The surface this binder covers is built mostly from β-strands and their connecting loops, with aromatic and aliphatic side chains lying among lysines, arginines and aspartates. It belongs to a bacterial TfoX domain protein, and the binder is a helical miniprotein of 93 residues. All structures and binding outcomes here are computed predictions, and none comes from an experiment.

Target sequence: MPQKSEFVEYLVEMLQPLGTIRVKSMFGGWGFYADERFFAIVADDGFYVKVDDVSRGEFEAFDLKPFRYEVRDTKATLDYYEPPAAAMDDREMLCEWARKGIAAAERAQAKKKPRKKKK

Starting binder sequence: MEEKKLIKELDELFKAFVKNVQENPNGDPDKKDEIKEEMEKIYNYYKYLVKNNLFTKELQEVFKEFVKAAFFFAFLVDDELGEKFIKKFLHLL

The two are predicted to dock like this:
């Protein structure tokens, strides 16, 4: 949809300070990469960043909500949370909350990587 | 009745998939293999329904919803897994 494309373009422009931002079209939404780390999505007209056990407390302290999926009897809550609404119009704040998503993605990648046998 | 049973089986497959993803949000290597197995079960079930002329319009709509959701979940765990999964269903969507 062109309207989703404009929102995504806005986010890409706002997030420029974070580095190389790449977006990927997904059915019903968009995925966001920073330096090839998948850290956020746009779905259901919302922007959600990746959260883990390190960062979850900050999001919950602001009563920020995770992305929820409901189909029929199946409900799922994903570890992707909205930033504060105020951040959506403030580049510095949006980038600060998006960095939390990038950091969570980096931590997840570090856990999956094979061990290094060299120094 | 048959359609209801098939929809119920699809619901069960999707619930199992979602449970595996929610229990393994960081994509542990061993759990990634389990998620891949569940994705293969979903694809094999799709092939079974089509091959046996059981893929009614209502079942197609339910299945499309599950495939889109399963794609998001798989993609969030490992984007390469999600891409491989969705390629199998592009013609449906």
């Amino acid at each position: 949809m062109p309207q989703k494309s404009e929102f995504v373009e806005y986010l890409v422009e706002m997030l420029q300070p974070l580095g190389t931002i790449r977006v990927k079209s997904m059915f019903g939404g968009w995925g966001f990469y920073a330096d090839e780390r998948f850290f956020a999505i746009v779905a259901d007209d919302g922007f959600y960043v990746k959260v883990d056990d390190v960062s979850r407390g900050e999001f919950e302290a602001f009563d920020l909500k995770p992305f929820r999926y409901e189909v029929r009897d199946t409900k799922a809550t994903l570890d992707y949370y909205e930033p504060p609404a105020a951040a959506m119009d403030d580049r510095e704040m949006l980038c600060e909350w998006a960095r939390k998503g990038i950091a969570a993605a980096e931590r997840a990648q570090a856990k999956k990587k094979p061990r290094k046998k060299k120094k | 009745m048959e359609e209801k049973k098939l929809i119920k089986e699809l619901d069960e497959l999707f619930k199992a998939f979602v449970k595996n993803v929610q229990e393994n949000p960081n994509g542990d290597p061993d759990k990634k293999d389990e998620i891949k197995e569940e994705m293969e079960k979903i694809y094999n079930y799709y092939k079974y329904l089509v091959k046996n002329n059981l893929f009614t319009k209502e079942l197609q709509e339910v299945f499309k919803e599950f495939v889109k959701a399963a794609f998001f979940f798989a993609f969030l765990v490992d984007d390469e897994l999600g891409e491989k999964f969705i390629k199998k269903f592009l013609h449906l969507l």

Each mutant is made from, and compared with, the best design so far, called the reference. Its mutations are carried forward only if it ranks better. The starting binder is the first reference.

The mutant F14M+P25R+F66Y+F73K ranks far worse, and it cannot be placed reliably on the target. In the reference, binder Phe14 rests on target Thr74, and binder Phe73 lies against target Tyr69, Ala76 and Leu78. The binder's Pro25 and Phe66 make little contact. Putting a charged lysine into the nonpolar surroundings of position 73 is a plausible cause, though the four mutations cannot be separated.

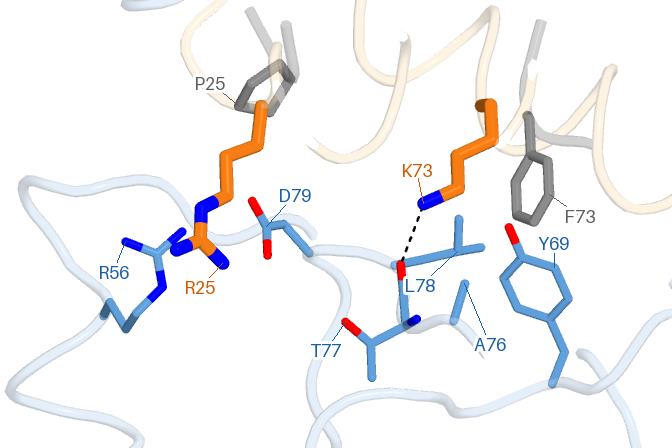
F73K and P25R near target Tyr69, Leu78, Arg56 and Asp79, with old side chains in gray, new ones in orange and target residues in blue. These views use one predicted model apiece and draw its polar contacts as dashes; some don't hold up in repeat predictions, and the text doesn't count them.

I7T+A69L+F75L+I86L brings a large predicted loss, again with no trustworthy pose. Binder Ile7 only grazes the target in the reference, but Ala69 meets target Tyr69, Ile86 meets target Phe27, and Phe75 spreads across target Lys24, Met26, Tyr33 and Phe38. The new leucines keep those three positions hydrophobic, so size and shape may matter as well as greasiness.

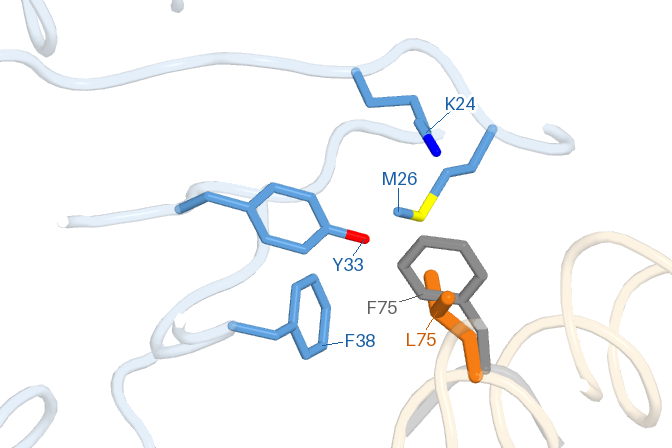
F75L beside target Lys24, Met26, Tyr33 and Phe38.

With D11E+K15Y+D79Q+E83M, predicted affinity decreases sharply. The mutations alter a set of mostly polar contacts: binder Asp11 and Glu83 form salt bridges with target Arg72 and Lys24 respectively, binder Asp79 hydrogen-bonds to target Tyr33, and binder Lys15 leans on target Thr74. The mutant has no dependable pose, but removing two acids near a basic patch could contribute.

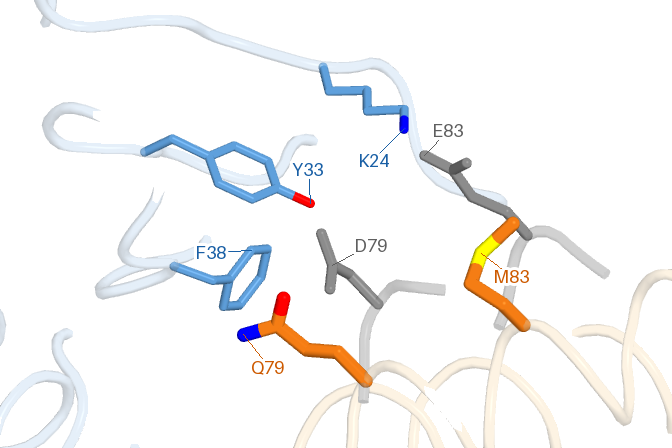
D79Q and E83M near target Lys24, Tyr33 and Phe38.

K15V+E83D ranks about the same as the reference and is not kept. Valine makes only faint contact with target Thr74, while aspartate preserves the salt bridge to target Lys24 without the longer glutamate's packing. Neither lost packing contact seems to count for much.

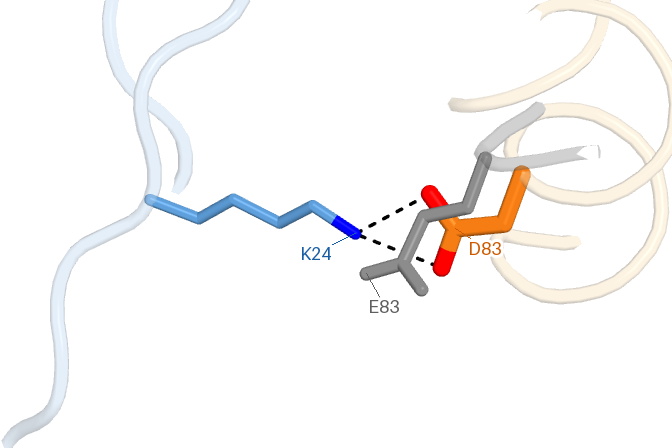
E83D next to target Lys24.

F66V+F75Y is predicted to bind more tightly and becomes the reference. On helix 3, binder Tyr75 keeps the phenylalanine's contacts with target Lys24, Met26, Tyr33 and Phe38, and adds a hydrogen bond to Tyr33. Binder Val66 just brushes target Arg72, where Phe66 had no consistent partner. Elsewhere, binder Glu65 gains a salt bridge to target Arg72, and binder Pro29 and Ala69 reach target Lys111 and Val71 respectively. The gain could come from the added hydroxyl, from resettling around the valine, or from both.

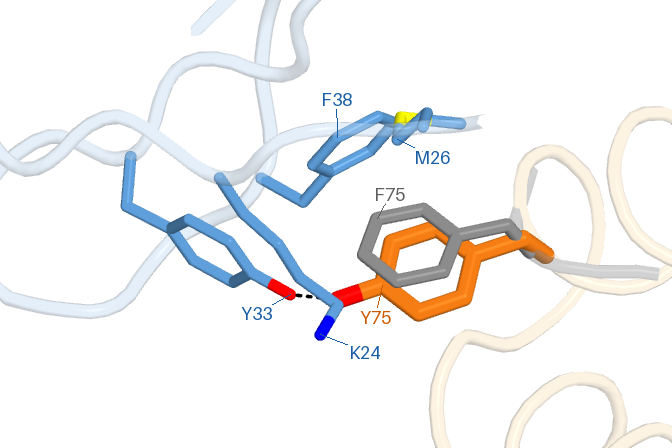
F75Y among target Lys24, Met26, Tyr33 and Phe38.

D11K+N26F+F73Y+L76R ranks far worse and yields no reliable complex. Binder Leu76 nestles among target Phe38, Ile41, Leu78 and Tyr80 in the reference, a nonpolar setting poorly suited to arginine. D11K reverses the charge facing target Arg72. Either could be costly, as could the larger side chains at binder positions 26 and 73.

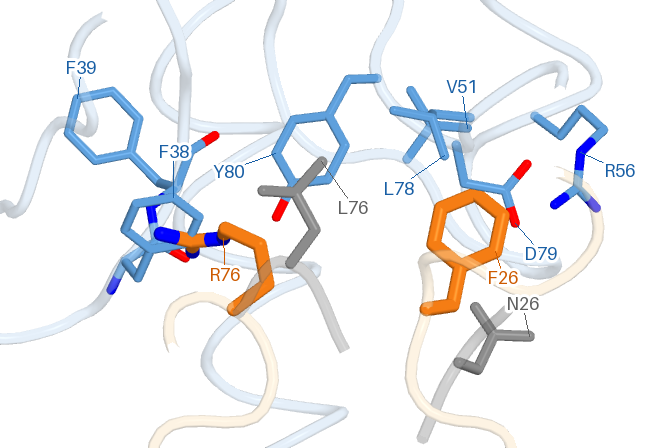
L76R and N26F laid onto the earlier design's pose, near target Phe38, Arg56, Leu78 and Tyr80.

F14W+Q22S+E65V+Y75D is predicted to bind more weakly. Binder Trp14 adds a hydrogen bond to the backbone of target Val71, and Asp75 pairs with target Lys24. However, Ser22 loses the hydrogen bond to the backbone of target Thr77, Val65 loses the salt bridge to target Arg72, and Asp75 no longer reaches target Tyr33 or Phe38. The new contacts apparently fail to repay those given up.

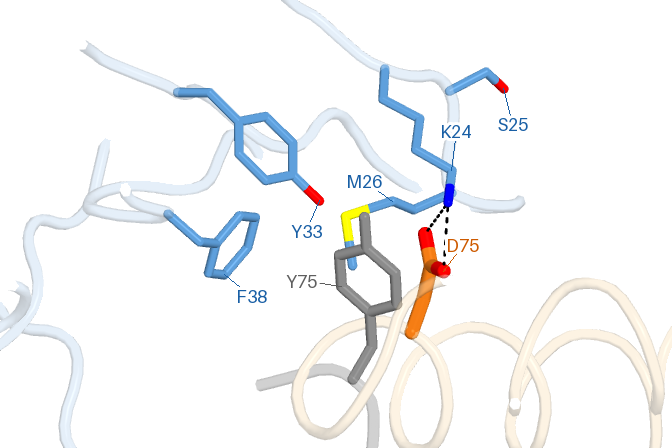
Y75D near target Lys24, Met26, Tyr33 and Phe38.

Q22H+F72Y+F73Y+D78E gives a large predicted loss and an uncertain placement. In the reference, binder Gln22 hydrogen-bonds to target Thr77, and binder Asp78 pairs with target Lys112. The two phenylalanines together cover target Met26, Phe67, Tyr69, Ala76 and Leu78. Burying a hydroxyl without a partner costs energy, which may count against the tyrosines, but the other mutations could matter as much.

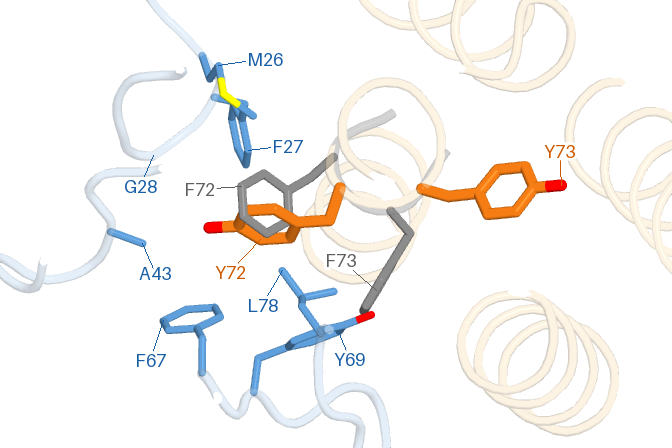
F72Y and F73Y beside target Met26, Phe67, Tyr69 and Leu78.

P25K leaves predicted affinity essentially unchanged. The binder's loop proline rests on target Asp79, whereas the lysine only skims target Asp53, Arg56 and Asp79. Despite the nearby acids, it forms no salt bridge, and the proline stays.

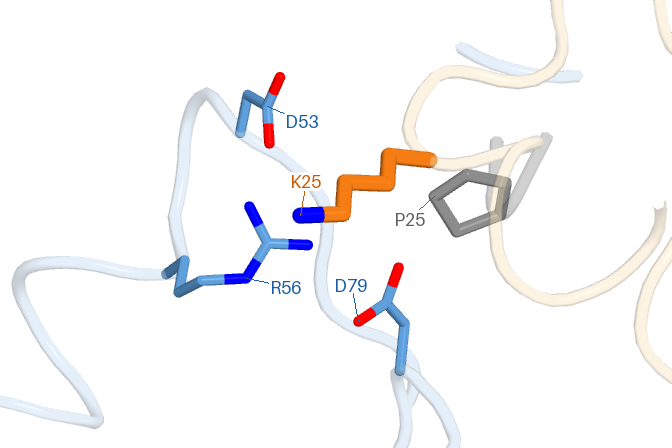
P25K near target Asp53, Arg56 and Asp79.

With F73I, predicted affinity increases, and this mutant becomes the reference. The isoleucine on helix 3 still meets target Tyr69 and Leu78 but leaves target Ala76, which binder Val18 now contacts. Because the mutation stands alone, it can take the credit. A compact, branched hydrophobe may let the neighbouring helices settle more comfortably than the ring does.

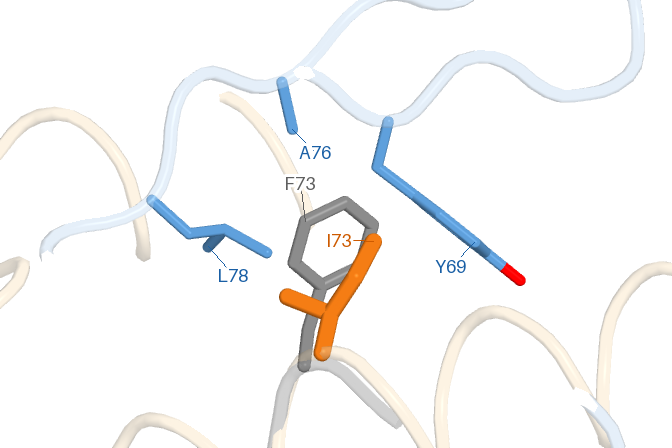
F73I against target Tyr69, Ala76 and Leu78.

F14K+P29R ranks far worse. Binder Lys14 hydrogen-bonds to target Thr74, but gives up the ring's contact with target Val71 and brings a positive charge close to target Arg72. Binder Arg29 loses the proline's packing against target Lys111. Charge repulsion and lost nonpolar contact are both likely contributors.

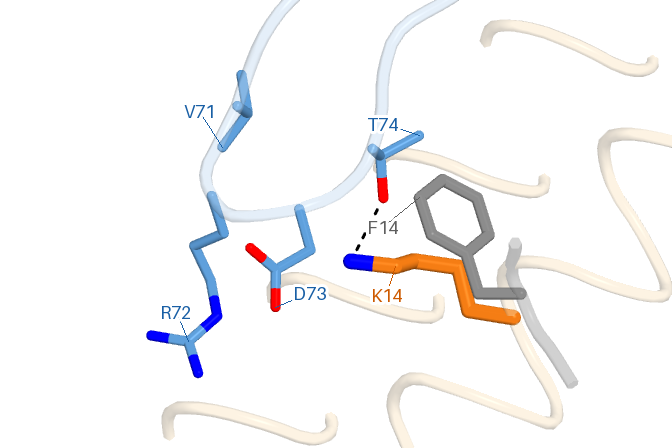
F14K near target Val71, Arg72 and Thr74.

P29W+I73W+Y75I+D79W is predicted to bind much more weakly. Each tryptophan finds something to touch, but binder positions 75 and 79 both lose their hydrogen bonds to target Tyr33, and position 73 leaves target Tyr69. Even the unchanged binder Leu76 loses target Ile41 and its backbone hydrogen bond to target Tyr80, suggesting that the added bulk unseats the centre of the interface.

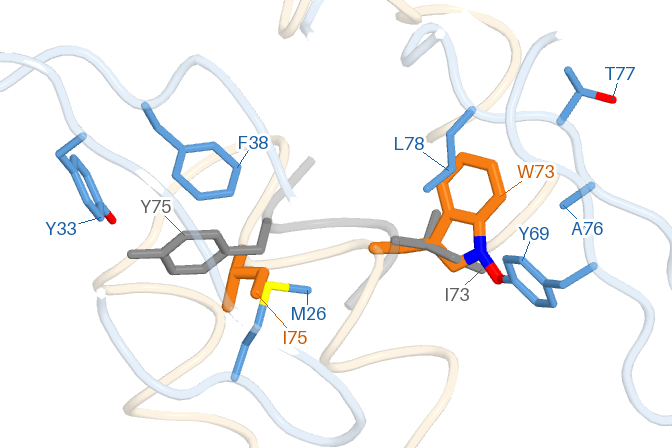
I73W and Y75I near target Met26, Tyr33, Tyr69 and Leu78.

For K15S+N26R+F71Y+E83D, predicted affinity decreases. Binder Asn26 lies against target Asp52 and hydrogen-bonds to target Asp79, and arginine keeps neither interaction. The shorter Ser15 and Asp83 scarcely reach target Thr74 and Lys24, while binder Tyr71 retains the old ring's partners. The lost polar contacts offer a possible explanation.

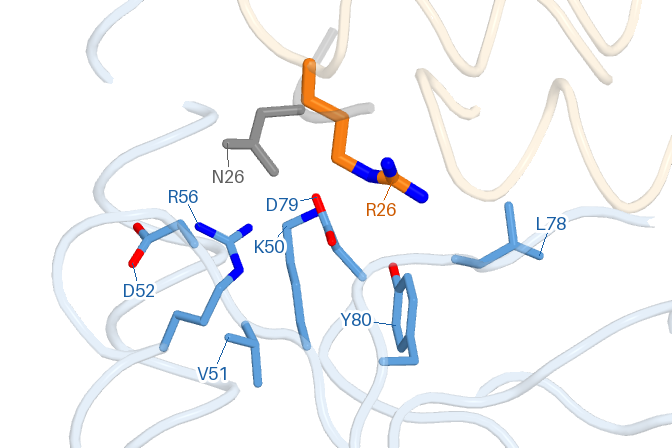
N26R near target Asp52, Arg56 and Asp79.

A69G ranks level with the reference and is set aside. Removing the methyl group from helix 3 thins the contact with target Tyr69 and Val71, while binder Asn26 gains a hydrogen bond to target Asp53. The methyl may contribute little, or the changes may offset each other.

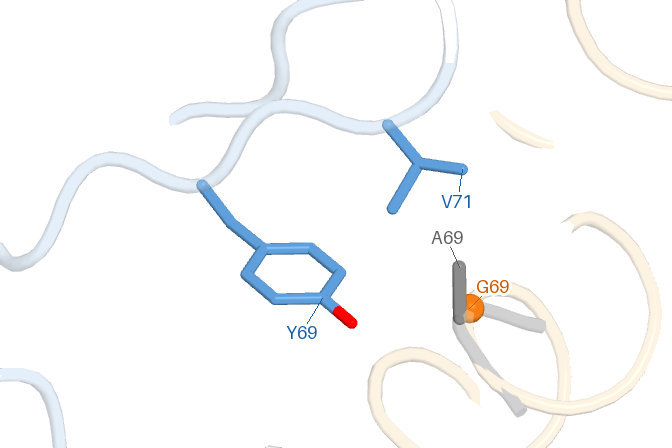
A69G beside target Tyr69 and Val71.

K15E makes no appreciable difference to predicted affinity. Glutamate leans on target Thr74 just as lysine does, so this helix 1 position seems indifferent to the sign of its charge. Lysine is retained.

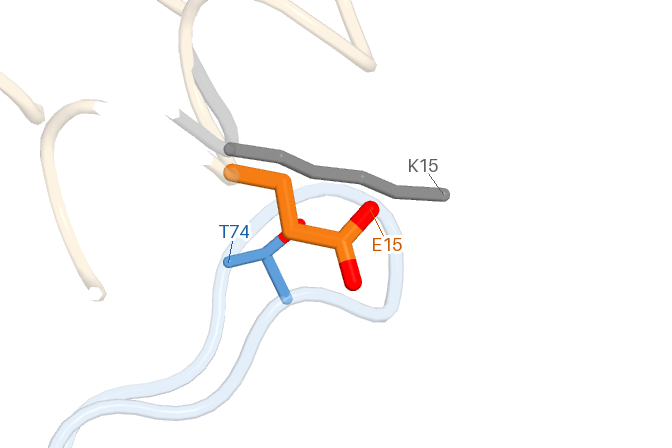
K15E next to target Thr74.

F72I is predicted to bind about as tightly as the reference and is not adopted. Binder Phe72 spans target Met26, Ile41, Phe67 and Tyr69, while isoleucine keeps only Tyr69. The contacts do not explain why so much packing can go without a penalty.

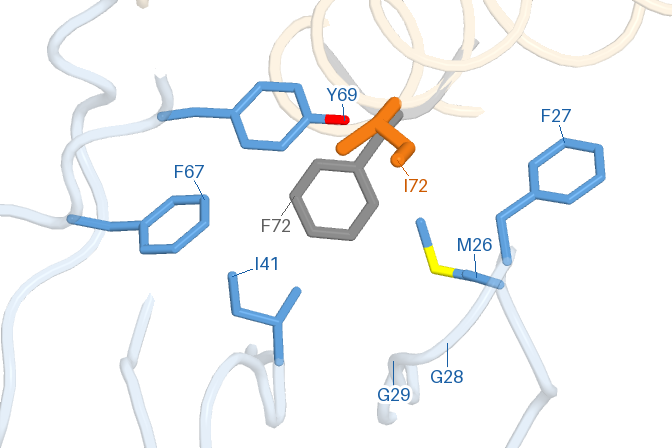
F72I among target Met26, Ile41, Phe67 and Tyr69.

With A69G+E80D, the ranking hardly moves and the reference stands. Glycine again loosens the contact with target Tyr69 and Val71. On helix 4, binder Asp80 comes just within reach of target Lys112, where glutamate has no regular partner.

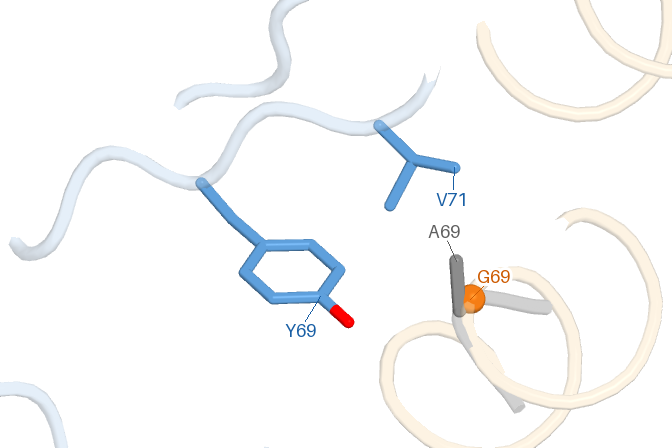
A69G facing target Tyr69 and Val71.

E65Q+F72L+L76M+D79N ranks worse. Replacing the two binder acids with amides removes the salt bridge to target Arg72 and the hydrogen bond from position 79 to target Tyr33. Binder Leu72 keeps only target Met26, while Met76 preserves the leucine's contacts and adds target Phe67. Since position 72 tolerates isoleucine, the polar losses are the likelier cause, though none is isolated.

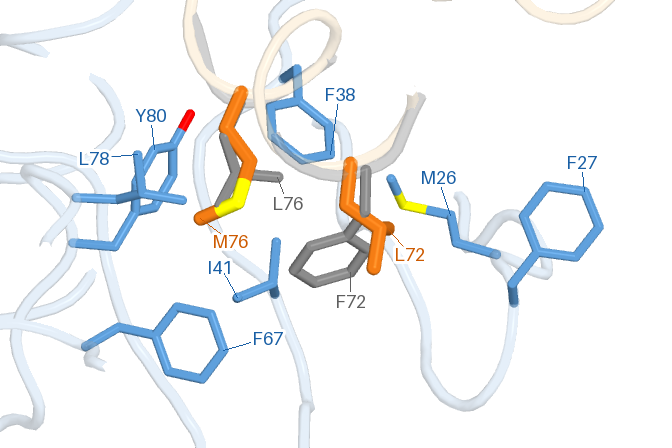
L76M and F72L near target Met26, Phe38, Ile41, Phe67 and Tyr80.

V62A+F71I+E80D+I86E produces a predicted gain and becomes the reference. Binder Glu86 keeps the isoleucine's contact with target Phe27 and adds a salt bridge to target Lys24, while binder Asp80 now pairs with target Lys112. Binder Ile71 retains target Phe27 but leaves Met26, and Ala62 draws back from target Arg72. The new charge pairs may explain the gain, although E80D brings no benefit alongside A69G. Binder Tyr75 also loses its hydrogen bond to target Tyr33, so that bond appears dispensable here.

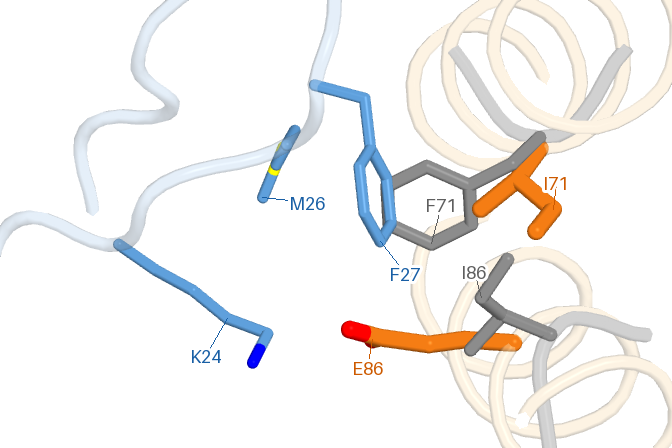
F71I and I86E near target Lys24, Met26 and Phe27.

This last mutant is the best design overall, carrying V62A+F66V+F71I+F73I+F75Y+E80D+I86E. It ranks far better than the starting binder, and its interface is modelled with confidence.

Final binder sequence: MEEKKLIKELDELFKAFVKNVQENPNGDPDKKDEIKEEMEKIYNYYKYLVKNNLFTKELQEAFKEVVKAAIFIAYLVDDDLGEKFEKKFLHLL

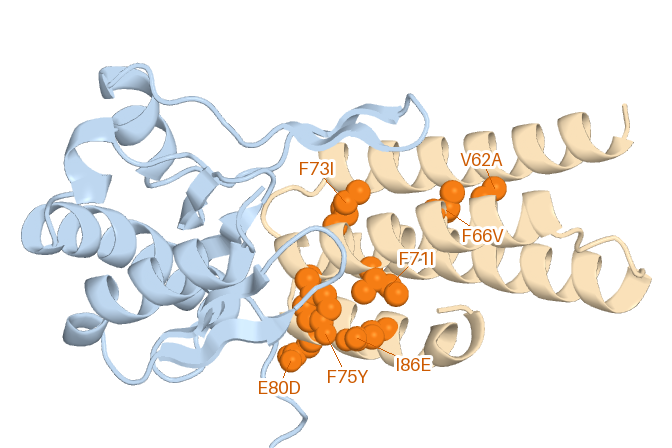
The final complex, with the target in pale blue, the binder in pale orange and side chains that differ from the start as orange spheres.

The predictions favor a hydrophobic face on binder helix 3, fitted closely to the target. Isoleucine at position 73, against target Tyr69, is the one improvement traced to a single mutation. Around it, the best design places Leu76 among target Ile41, Phe67, Leu78 and Tyr80, an aromatic ring at 75 over target Lys24 and Met26, and Ile71 on target Phe27. Position 72 accepts phenylalanine or isoleucine. On helix 1, Phe14 covers target Val71 and Thr74, while binder position 15 is permissive.

Around this core, the predictions favor acids facing the target's basic residues: binder positions 11 and 65 for Arg72, 78 and 80 for Lys112, and 86 for Lys24. The best design also keeps hydrogen bonds from binder Gln22 to target Thr77 and from binder Asp79 to target Tyr33. The changes to avoid, all inferred from combined mutations, are positive charge at binder positions 11, 14, 73 or 76, tyrosine or tryptophan at 73, loss of the ring at 75, and removal of the acids at 65 and 79.